Design review of a nanobody against a Granulicella XRE-family regulator

The target was a transcriptional regulator from Granulicella with an XRE-family helix-turn-helix domain, and the sequence used may be just one domain of the protein.

Target sequence: MNDLRKRNSHAKPHQDVSTRFGQRIKELRTQRNLTQVGMAREFGINRSYISQLERGRKSVSLNTIEILALGLKLSIAELLSGI

Starting nanobody (VHH): QVQLVESGGGSVQAGGSLRLSCAASGNADSLSLMGWFRQGPGKEREGVASIIRPFGKTYYTDSVKGRFTISQDNAKNTIYLQMNSLKPEDTAMYFCAGAEEIDLDGTFGSGFDYWGRGTQVTVSS

Predicted structure:
């Protein structure tokens, strides 16, 4: 049953930035037809890290963002678009 | 197992150039990160340059930027360090190092698992 107090709001669910970033990474990965294992191999990073990252369980550094952007062939701005 | 073998060290006068090579053998295709470290007399080992092999992204310590260039030939599992405009301060044993995975959770420079035996570079005044 939906809470009536939220019915008149267009507020998104309260997601922290790590969750929103993880969803963005998953979107970009799947658009490229990459599995998590495939992305891990191509980027030279740990598959478990990718899994935790996509679930919003990682607080990433700017260097990590740069490495991910390089592997996805995006600018950092493009990687972070819509977050 | 991976073995790393450096070559190309030697003695040069200040202002000169040297090119170091590091050939990786064994399961060398597994190395995603390779780099160069150096240890001068009485000093601790320090990072010089590194390359993320799948993307070709390079990093340099400030004291060598503009003078040194790291590069790779992935078909030969080899990295190079072109050292130009050498200074006496560059005198050190130079080591090749490698890691199978980039450690995004770890501290900078702590993730290298494989090390070569080193090659001496001596720069005289």
């Amino acid at each position: 049953m939906n809470d009536l107090r939220k019915r008149n709001s267009h507020a998104k669910p309260h997601q922290d930035v790590s969750t929103r970033f993880g969803q963005r990474i998953k979107e970009l990965r799947t658009q490229r037809n990459l599995t998590q294992v495939g992305m891990a191999r191509e980027f030279g990073i740990n598959r478990s890290y990718i899994s935790q990252l996509e679930r919003g369980r990682k607080s990433v550094s700017l260097n990590t963002i740069e490495i991910l952007a390089l592997g996805l062939k995006l600018s950092i701005a493009e990687l972070l678009s819509g977050i | 197992q991976v073995q790393l073998v450096e070559s190309g060290g030697g003695s040069v006068q200040a202002g000169g150039s040297l090119r170091l090579s590091c050939a990786a053998s064994g399961n060398a295709d597994s190395l995603s990160l390779m780099g160069w470290f150096r240890q001068g007399p009485g000093k601790e080992r320090e990072g010089v340059a590194s390359i993320i092999r799948p993307f070709g992204k390079t990093y340099y310590t400030d004291s060598v930027k503009g003078r040194f260039t790291i590069s790779q030939d992935n078909a030969k599992n080899t990295i190079y360090l072109q050292m130009n405009s050498l200074k006496p301060e560059d005198t050190a044993m130079y080591f090749c190092a490698g890691a199978e995975e980039i450690d995004l959770d770890g501290t900078f420079g702590s993730g290298f698992d494989y090390w070569g035996r080193g090659t001496q570079v001596t720069v005289s005044s």

The site combined a loop, G44 to N46, with nearby helical residues. It offered hydrophobic side chains in F43, I45, Y49, I67 and L70, and charges in E42, K58 and E66. The nanobody's CDR3 lay along the loop and reached Y49 and K58, its CDR2 faced the stretch from E66 to G71, and its CDR1 touched G44. Nanobody positions are numbered sequentially, not by an antibody scheme.

All structures and binding effects here were computed, not measured, and may be mistaken. Each round edited the baseline, meaning the best design so far, and was compared with it.

Round 1 combined Y59H in CDR2 with L104Y in CDR3, and predicted affinity was lower. L104 had rested against the target's I45, Y49 and T64, while Y59 only grazed E66 and I67. The variant could not be placed reliably. A larger, more polar ring may have fitted the leucine's spot poorly, though the two edits were not separated.

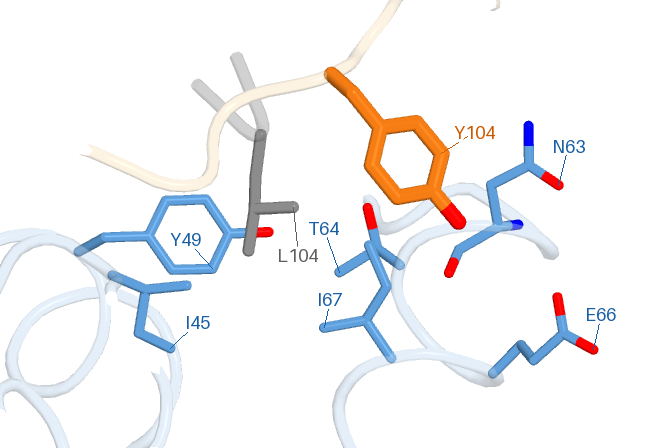
L104Y overlaid on the baseline pose near target I45, Y49 and T64, with the old side chain gray, the new one orange and target residues blue. The close-ups each come from a single predicted structure, whose polar contacts are dashed; the text goes by what most predictions agree on, which may be fewer bonds.

Round 2, I102M with L104W, was computed to be unfavorable. In CDR3, I102 had formed a backbone-to-backbone hydrogen bond with the target's G44 and leaned on I45, which L104 also touched. No dependable pose emerged. Both replacements were hydrophobic, which suggested that shape mattered around I45 as well as greasiness.

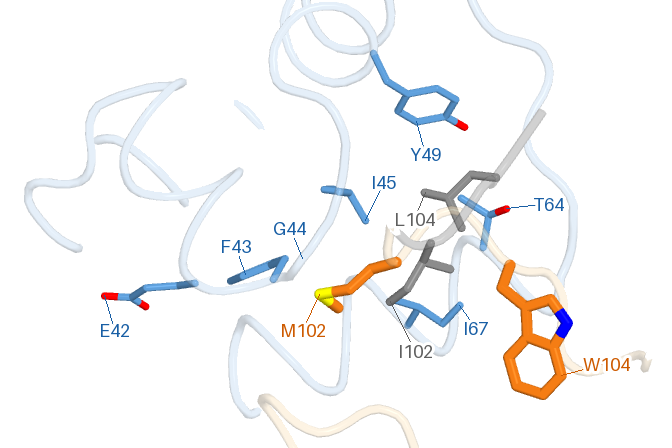
I102M and L104W overlaid on the baseline pose near target G44, I45 and Y49.

In round 3, I52V and I102S reduced predicted binding. I52 in CDR2 had touched the target's I67, and both edits shortened a contacting side chain. Serine could in principle keep the backbone bond to G44 but offered little to cover I45. The variant's position was uncertain, so this remained an inference.

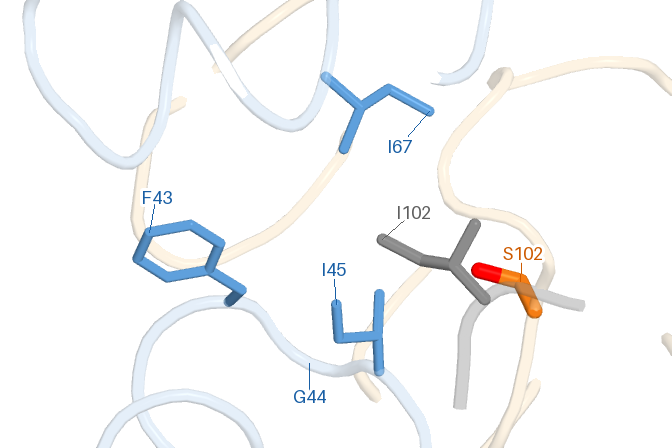
I102S overlaid on the baseline pose beside target G44 and I45.

Round 4 paired S32A in CDR1 with E101V in CDR3, and predicted binding was essentially unchanged. Alanine touched the target's G44 as serine had. Valine gave up the glutamate's hydrogen bond to N46, stayed against that residue and also reached I45. The added nonpolar contact may have offset the lost bond. The starting design remained the baseline.

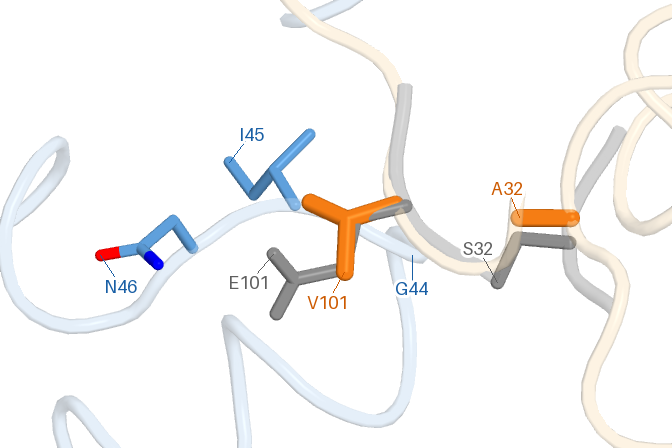
E101V and S32A beside target G44, I45 and N46.

With E101V and D105Y in round 5, computed binding stayed about level. V101 again met the target's I45 and N46. In CDR3, D105 had lain against Y49 and formed a salt bridge with K58. Tyrosine touched both without the charge pairing, and the nanobody's Y59 gained a hydrogen bond to E66. The salt bridge thus appeared replaceable in this combination.

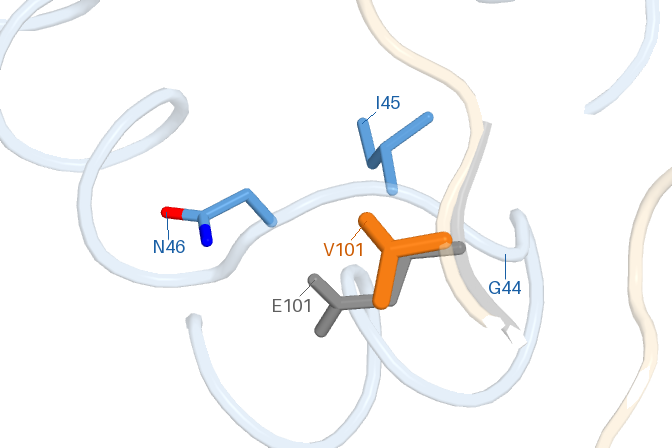
E101V beside target G44, I45 and N46.

Round 6 introduced F55A and D105N, which were predicted to weaken binding. F55 in CDR2 had covered the target's F43, L70 and G71, a nonpolar patch that alanine was probably too small to fill. Asparagine also removed the charge that paired with K58. With no trustworthy pose, neither loss could be singled out.

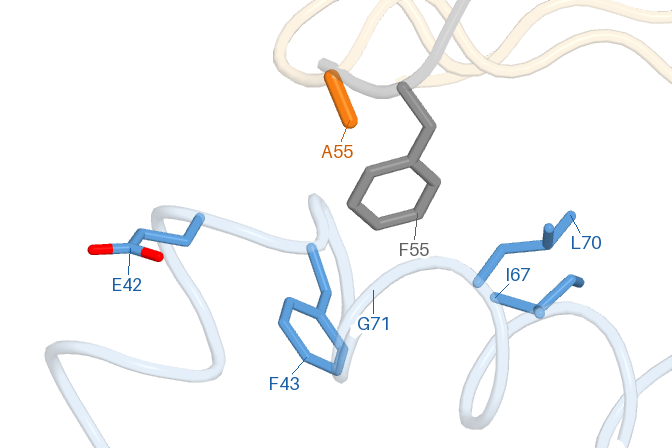
F55A near target F43, L70 and G71.

Round 7 tried S32K and E101K, leaving predicted affinity about the same. K32 still touched the target's G44. K101 lay against I45 instead of bonding to N46, and the nanobody's I102 lost its contact with I45. Tolerance of a charge reversal suggested that the acid at 101 was not essential.

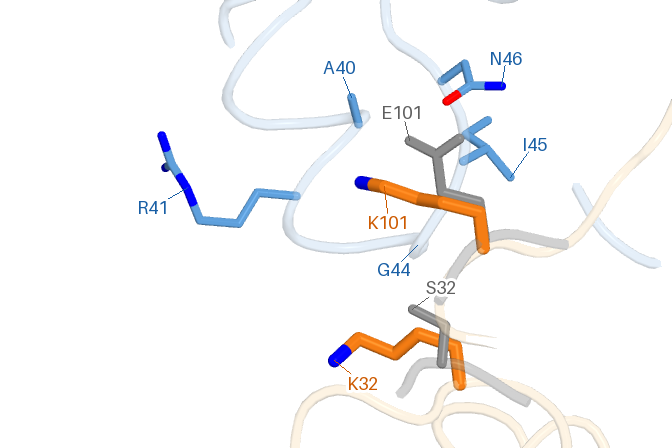
E101K and S32K near target G44, I45 and N46.

Computed binding went down in round 8, with F55D and I102V. Aspartate put a charge where the phenyl ring had met the target's F43, L70 and G71, and burying an unpaired charge is usually costly. Valine shortened the side chain next to I45. Either could have contributed, and the binding geometry was unresolved.

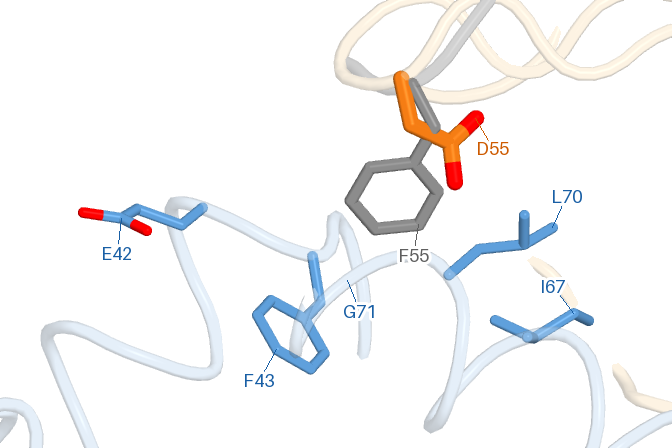
F55D overlaid on the baseline pose near target F43, L70 and G71.

Round 9 brought together F55N and Y59H, and predicted affinity was lower. Asparagine was neutral but still small and polar for the target's patch around L70, while histidine replaced a tyrosine with only marginal contacts. No reliable pose was obtained. The three F55 variants were consistent with a need for a large nonpolar group, although each carried another edit.

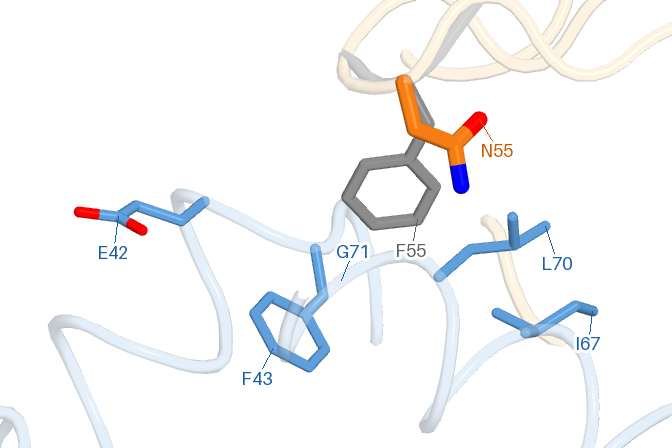
F55N overlaid on the baseline pose near target F43, L70 and G71.

In round 10, S32A with E101T left predicted binding roughly unchanged. The original residues had contacted the target's G44 and N46, and threonine retained some capacity for hydrogen bonding. This variant could not be positioned with confidence, however, so it was weaker evidence of tolerance than rounds 4 and 7.

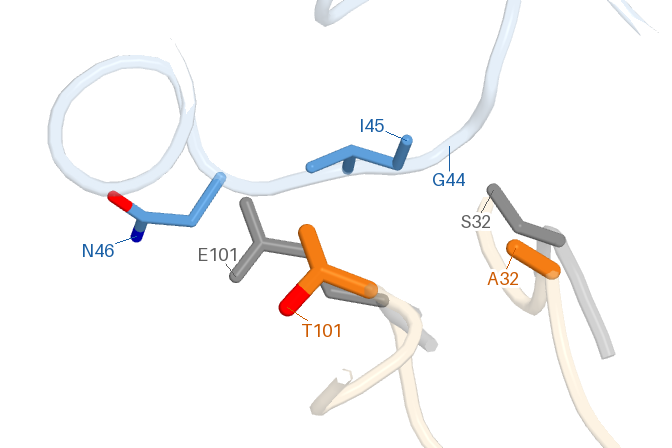
E101T and S32A near target G44, I45 and N46.

Round 11, I102L plus L104G, was computed to be unfavorable. Glycine removed the side chain that had met the target's I45, Y49 and T64, and may have loosened CDR3. Leucine at 102 kept the size of isoleucine but moved its branch point. The pose was too uncertain to show what either did.

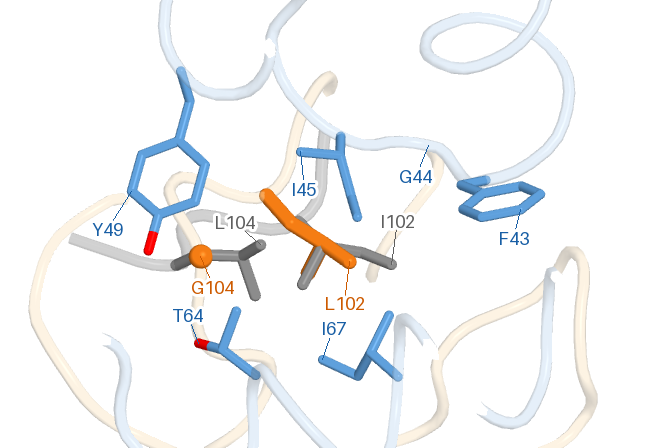
I102L and L104G near target I45, Y49 and T64.

E101I and I102L, in round 12, reduced predicted binding. These neighbors had hydrogen-bonded to the target's N46 and G44 respectively, and the variant had no dependable placement. Since other replacements at 101 had been tolerated, I102L was the likelier cause, perhaps because isoleucine's branching helped hold the backbone against G44. None of the first twelve variants was kept.

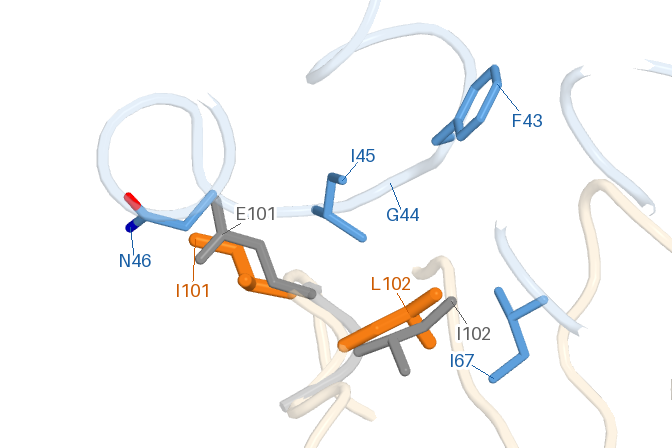
E101I and I102L near target G44, I45 and N46.

Round 13 made the single CDR2 edit P54R, which was predicted to strengthen binding. Proline had only brushed the target's E42 and F43. Arginine lay along E42, formed a salt bridge with it and hydrogen-bonded to its backbone. The nanobody's K57 also settled against E66, while F55 lost touch with F43. A long, positive side chain seemed to suit this acidic edge, and the variant became the baseline.

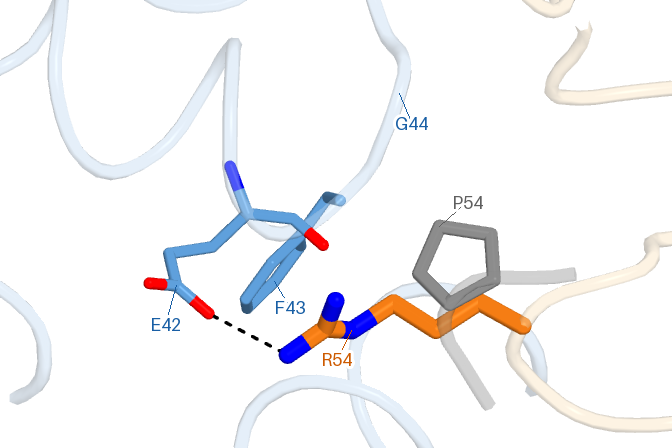
P54R beside target E42, F43 and G44.

Round 14 tested Y59W and L104F, and computed binding went down. Y59 had touched the target's N63 in this baseline, but tryptophan made no lasting contact. F104 kept I45, Y49 and T64 and added I67, which F55 also reached, yet I102 lost I45. The ring may have crowded its neighbor, or the loss at N63 may have mattered more. Both edits were dropped.

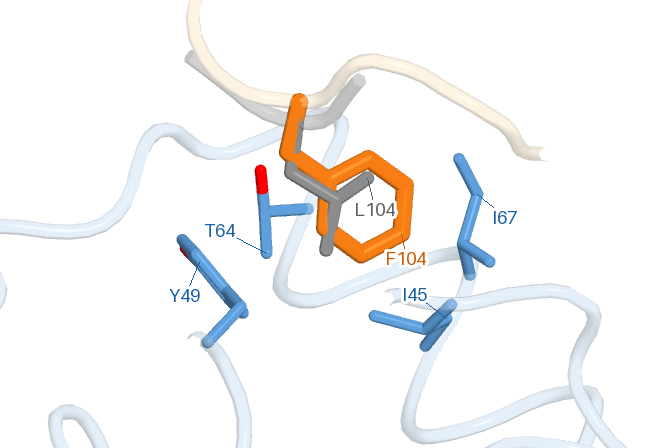
L104F among target I45, Y49, T64 and I67.

In round 15, D105F alone lowered predicted affinity. Phenylalanine stayed against the target's Y49 but lost the salt bridge to K58, and I102 again came away from I45. Unlike the tyrosine of round 5, this ring did not touch K58, so it apparently gave up an interaction without replacing it. The edit was not kept.

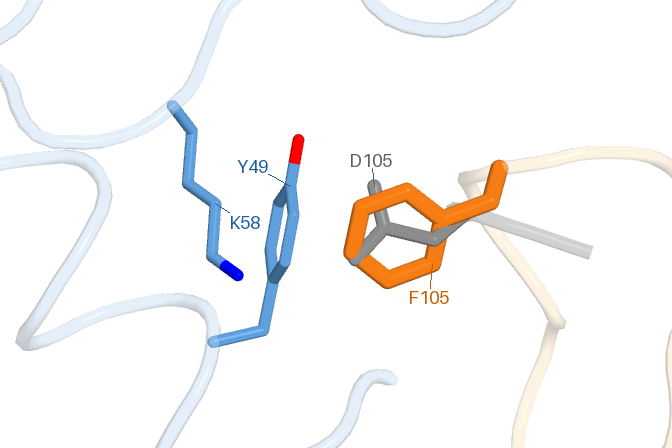
D105F beside target Y49 and K58.

Round 16 combined S30R in CDR1 with I52T in CDR2, and predicted binding improved. Position 30 had no stable target contact before or after, and threonine lost the contact that I52 had made with the target's I67. The gains lay elsewhere, as F55 reached F43 and I67, and K57 hydrogen-bonded to N63. CDR2 may have settled differently, but neither edit could be credited alone. Both entered the baseline.

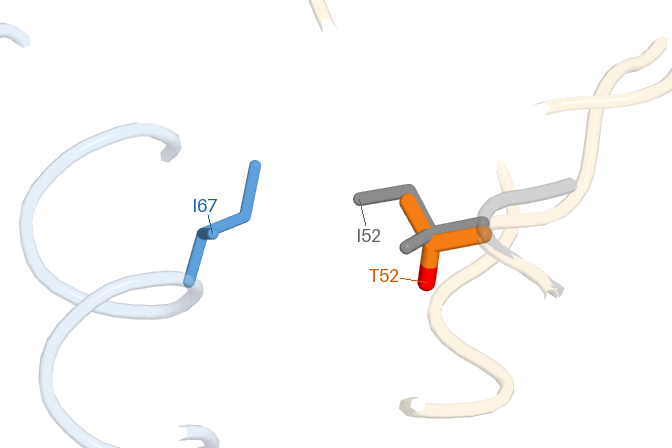
I52T near target I67.

With K57R in CDR2 and G109F in CDR3, round 17 gave much higher predicted affinity. Arginine kept the lysine's salt bridge to the target's E66 and its contacts with I67 and L70, but no longer touched or bonded to N63. Position 109 stayed off the target, while the neighboring F108 newly met N63 and I67. Replacing a flexible glycine may have steadied CDR3 and presented F108, though the arginine's share was unknown. Both edits were carried forward.

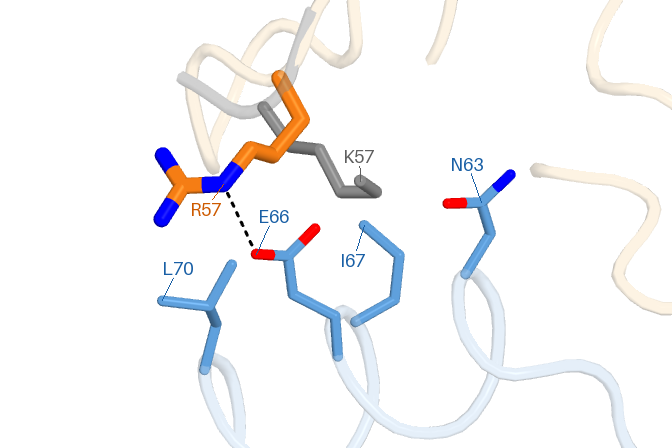
K57R near target N63, E66, I67 and L70.

Round 18 paired D105F with D113K, both in CDR3, and computed binding went up. The salt bridge to the target's K58 was lost, but this time the ring spread across N46, S48, Y49, Q52 and K58. The nanobody's D103 and the backbone of L104 gained hydrogen bonds to N46. In exchange, L104 lost a backbone bond to T64, and both L104 and R57 left I67. Position 113 had no steady contact in either form. The contrast with round 15 could have reflected the intervening edits, D113K or both. This variant became the baseline.

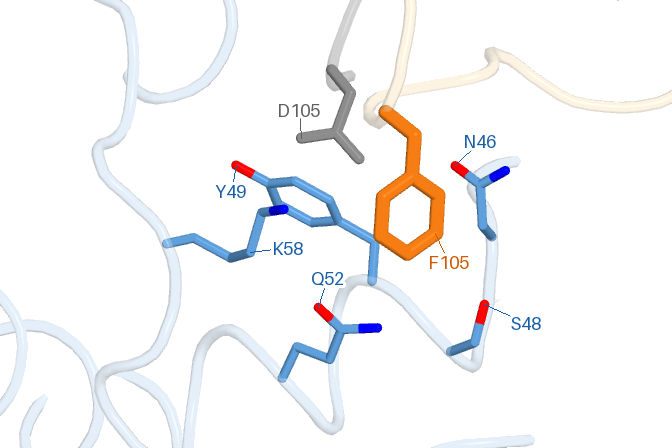
D105F among target N46, S48, Y49, Q52 and K58.

Round 19 introduced S32Y and R54Y, and predicted binding was greatly reduced. Y32 kept the target's G44, added F43 and hydrogen-bonded to the backbone of R41. Y54, however, lost the arginine's contact and backbone bond with E42. Y59 also left N63, and E101 and I102 left I45. Losing the arginine plausibly hurt, given round 13, but the bulk at 32 may also have displaced the loops. The edits were discarded.

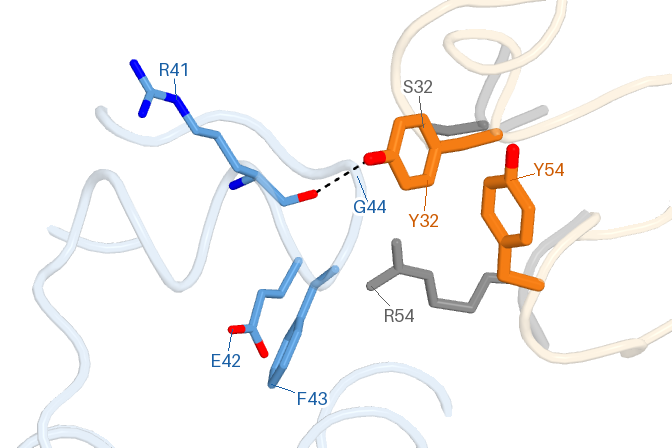
S32Y and R54Y near target R41, E42, F43 and G44.

The best design was that of round 18, carrying S30R, I52T, P54R, K57R, D105F, G109F and D113K. Its predicted affinity was far higher than that of the starting nanobody, and its interface was modelled with confidence.

Final sequence: QVQLVESGGGSVQAGGSLRLSCAASGNADRLSLMGWFRQGPGKEREGVASITRRFGRTYYTDSVKGRFTISQDNAKNTIYLQMNSLKPEDTAMYFCAGAEEIDLFGTFFSGFKYWGRGTQVTVSS

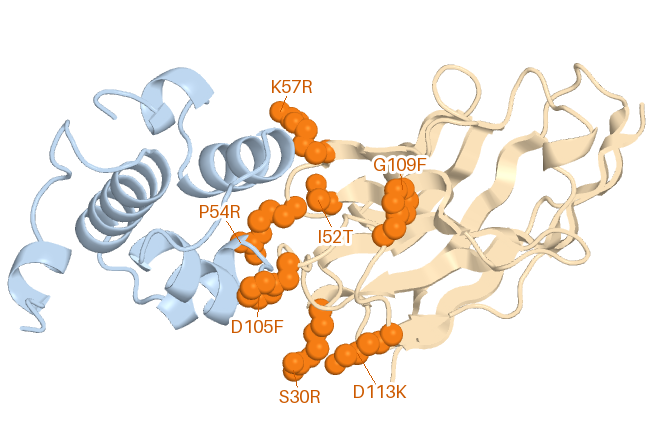
The final complex, with the target pale blue, the nanobody pale orange and side chains that differ from the start as orange spheres.

For this target, the predictions favored a hydrophobic center flanked by positive side chains. In CDR2, that meant a large nonpolar ring at 55 over the target's F43, I67, L70 and G71, with arginine at 54 for E42 and at 57 for E66. P54R was the only gain isolated to a single edit. In CDR3, they favored isoleucine at 102 against the target's G44 and I45, leucine at 104 against I45, Y49 and T64, hydrogen bonds to N46, and F108 against N63 and I67. Phenylalanine at 105 was favored only in the later design, where it lay broadly around Y49 and reached K58. Edits at 30, 52, 109 and 113 accompanied gains without steady contacts of their own.

Positions 32 and 101 tolerated several side chains without predicted benefit. The predictions argued against small or polar residues at 55, replacing I102 or Y59, aromatic rings or glycine at 104, and tyrosines at 32 and 54 together. Those cautions came from paired edits, many with uncertain poses, so they applied more firmly to the combinations than to any one residue.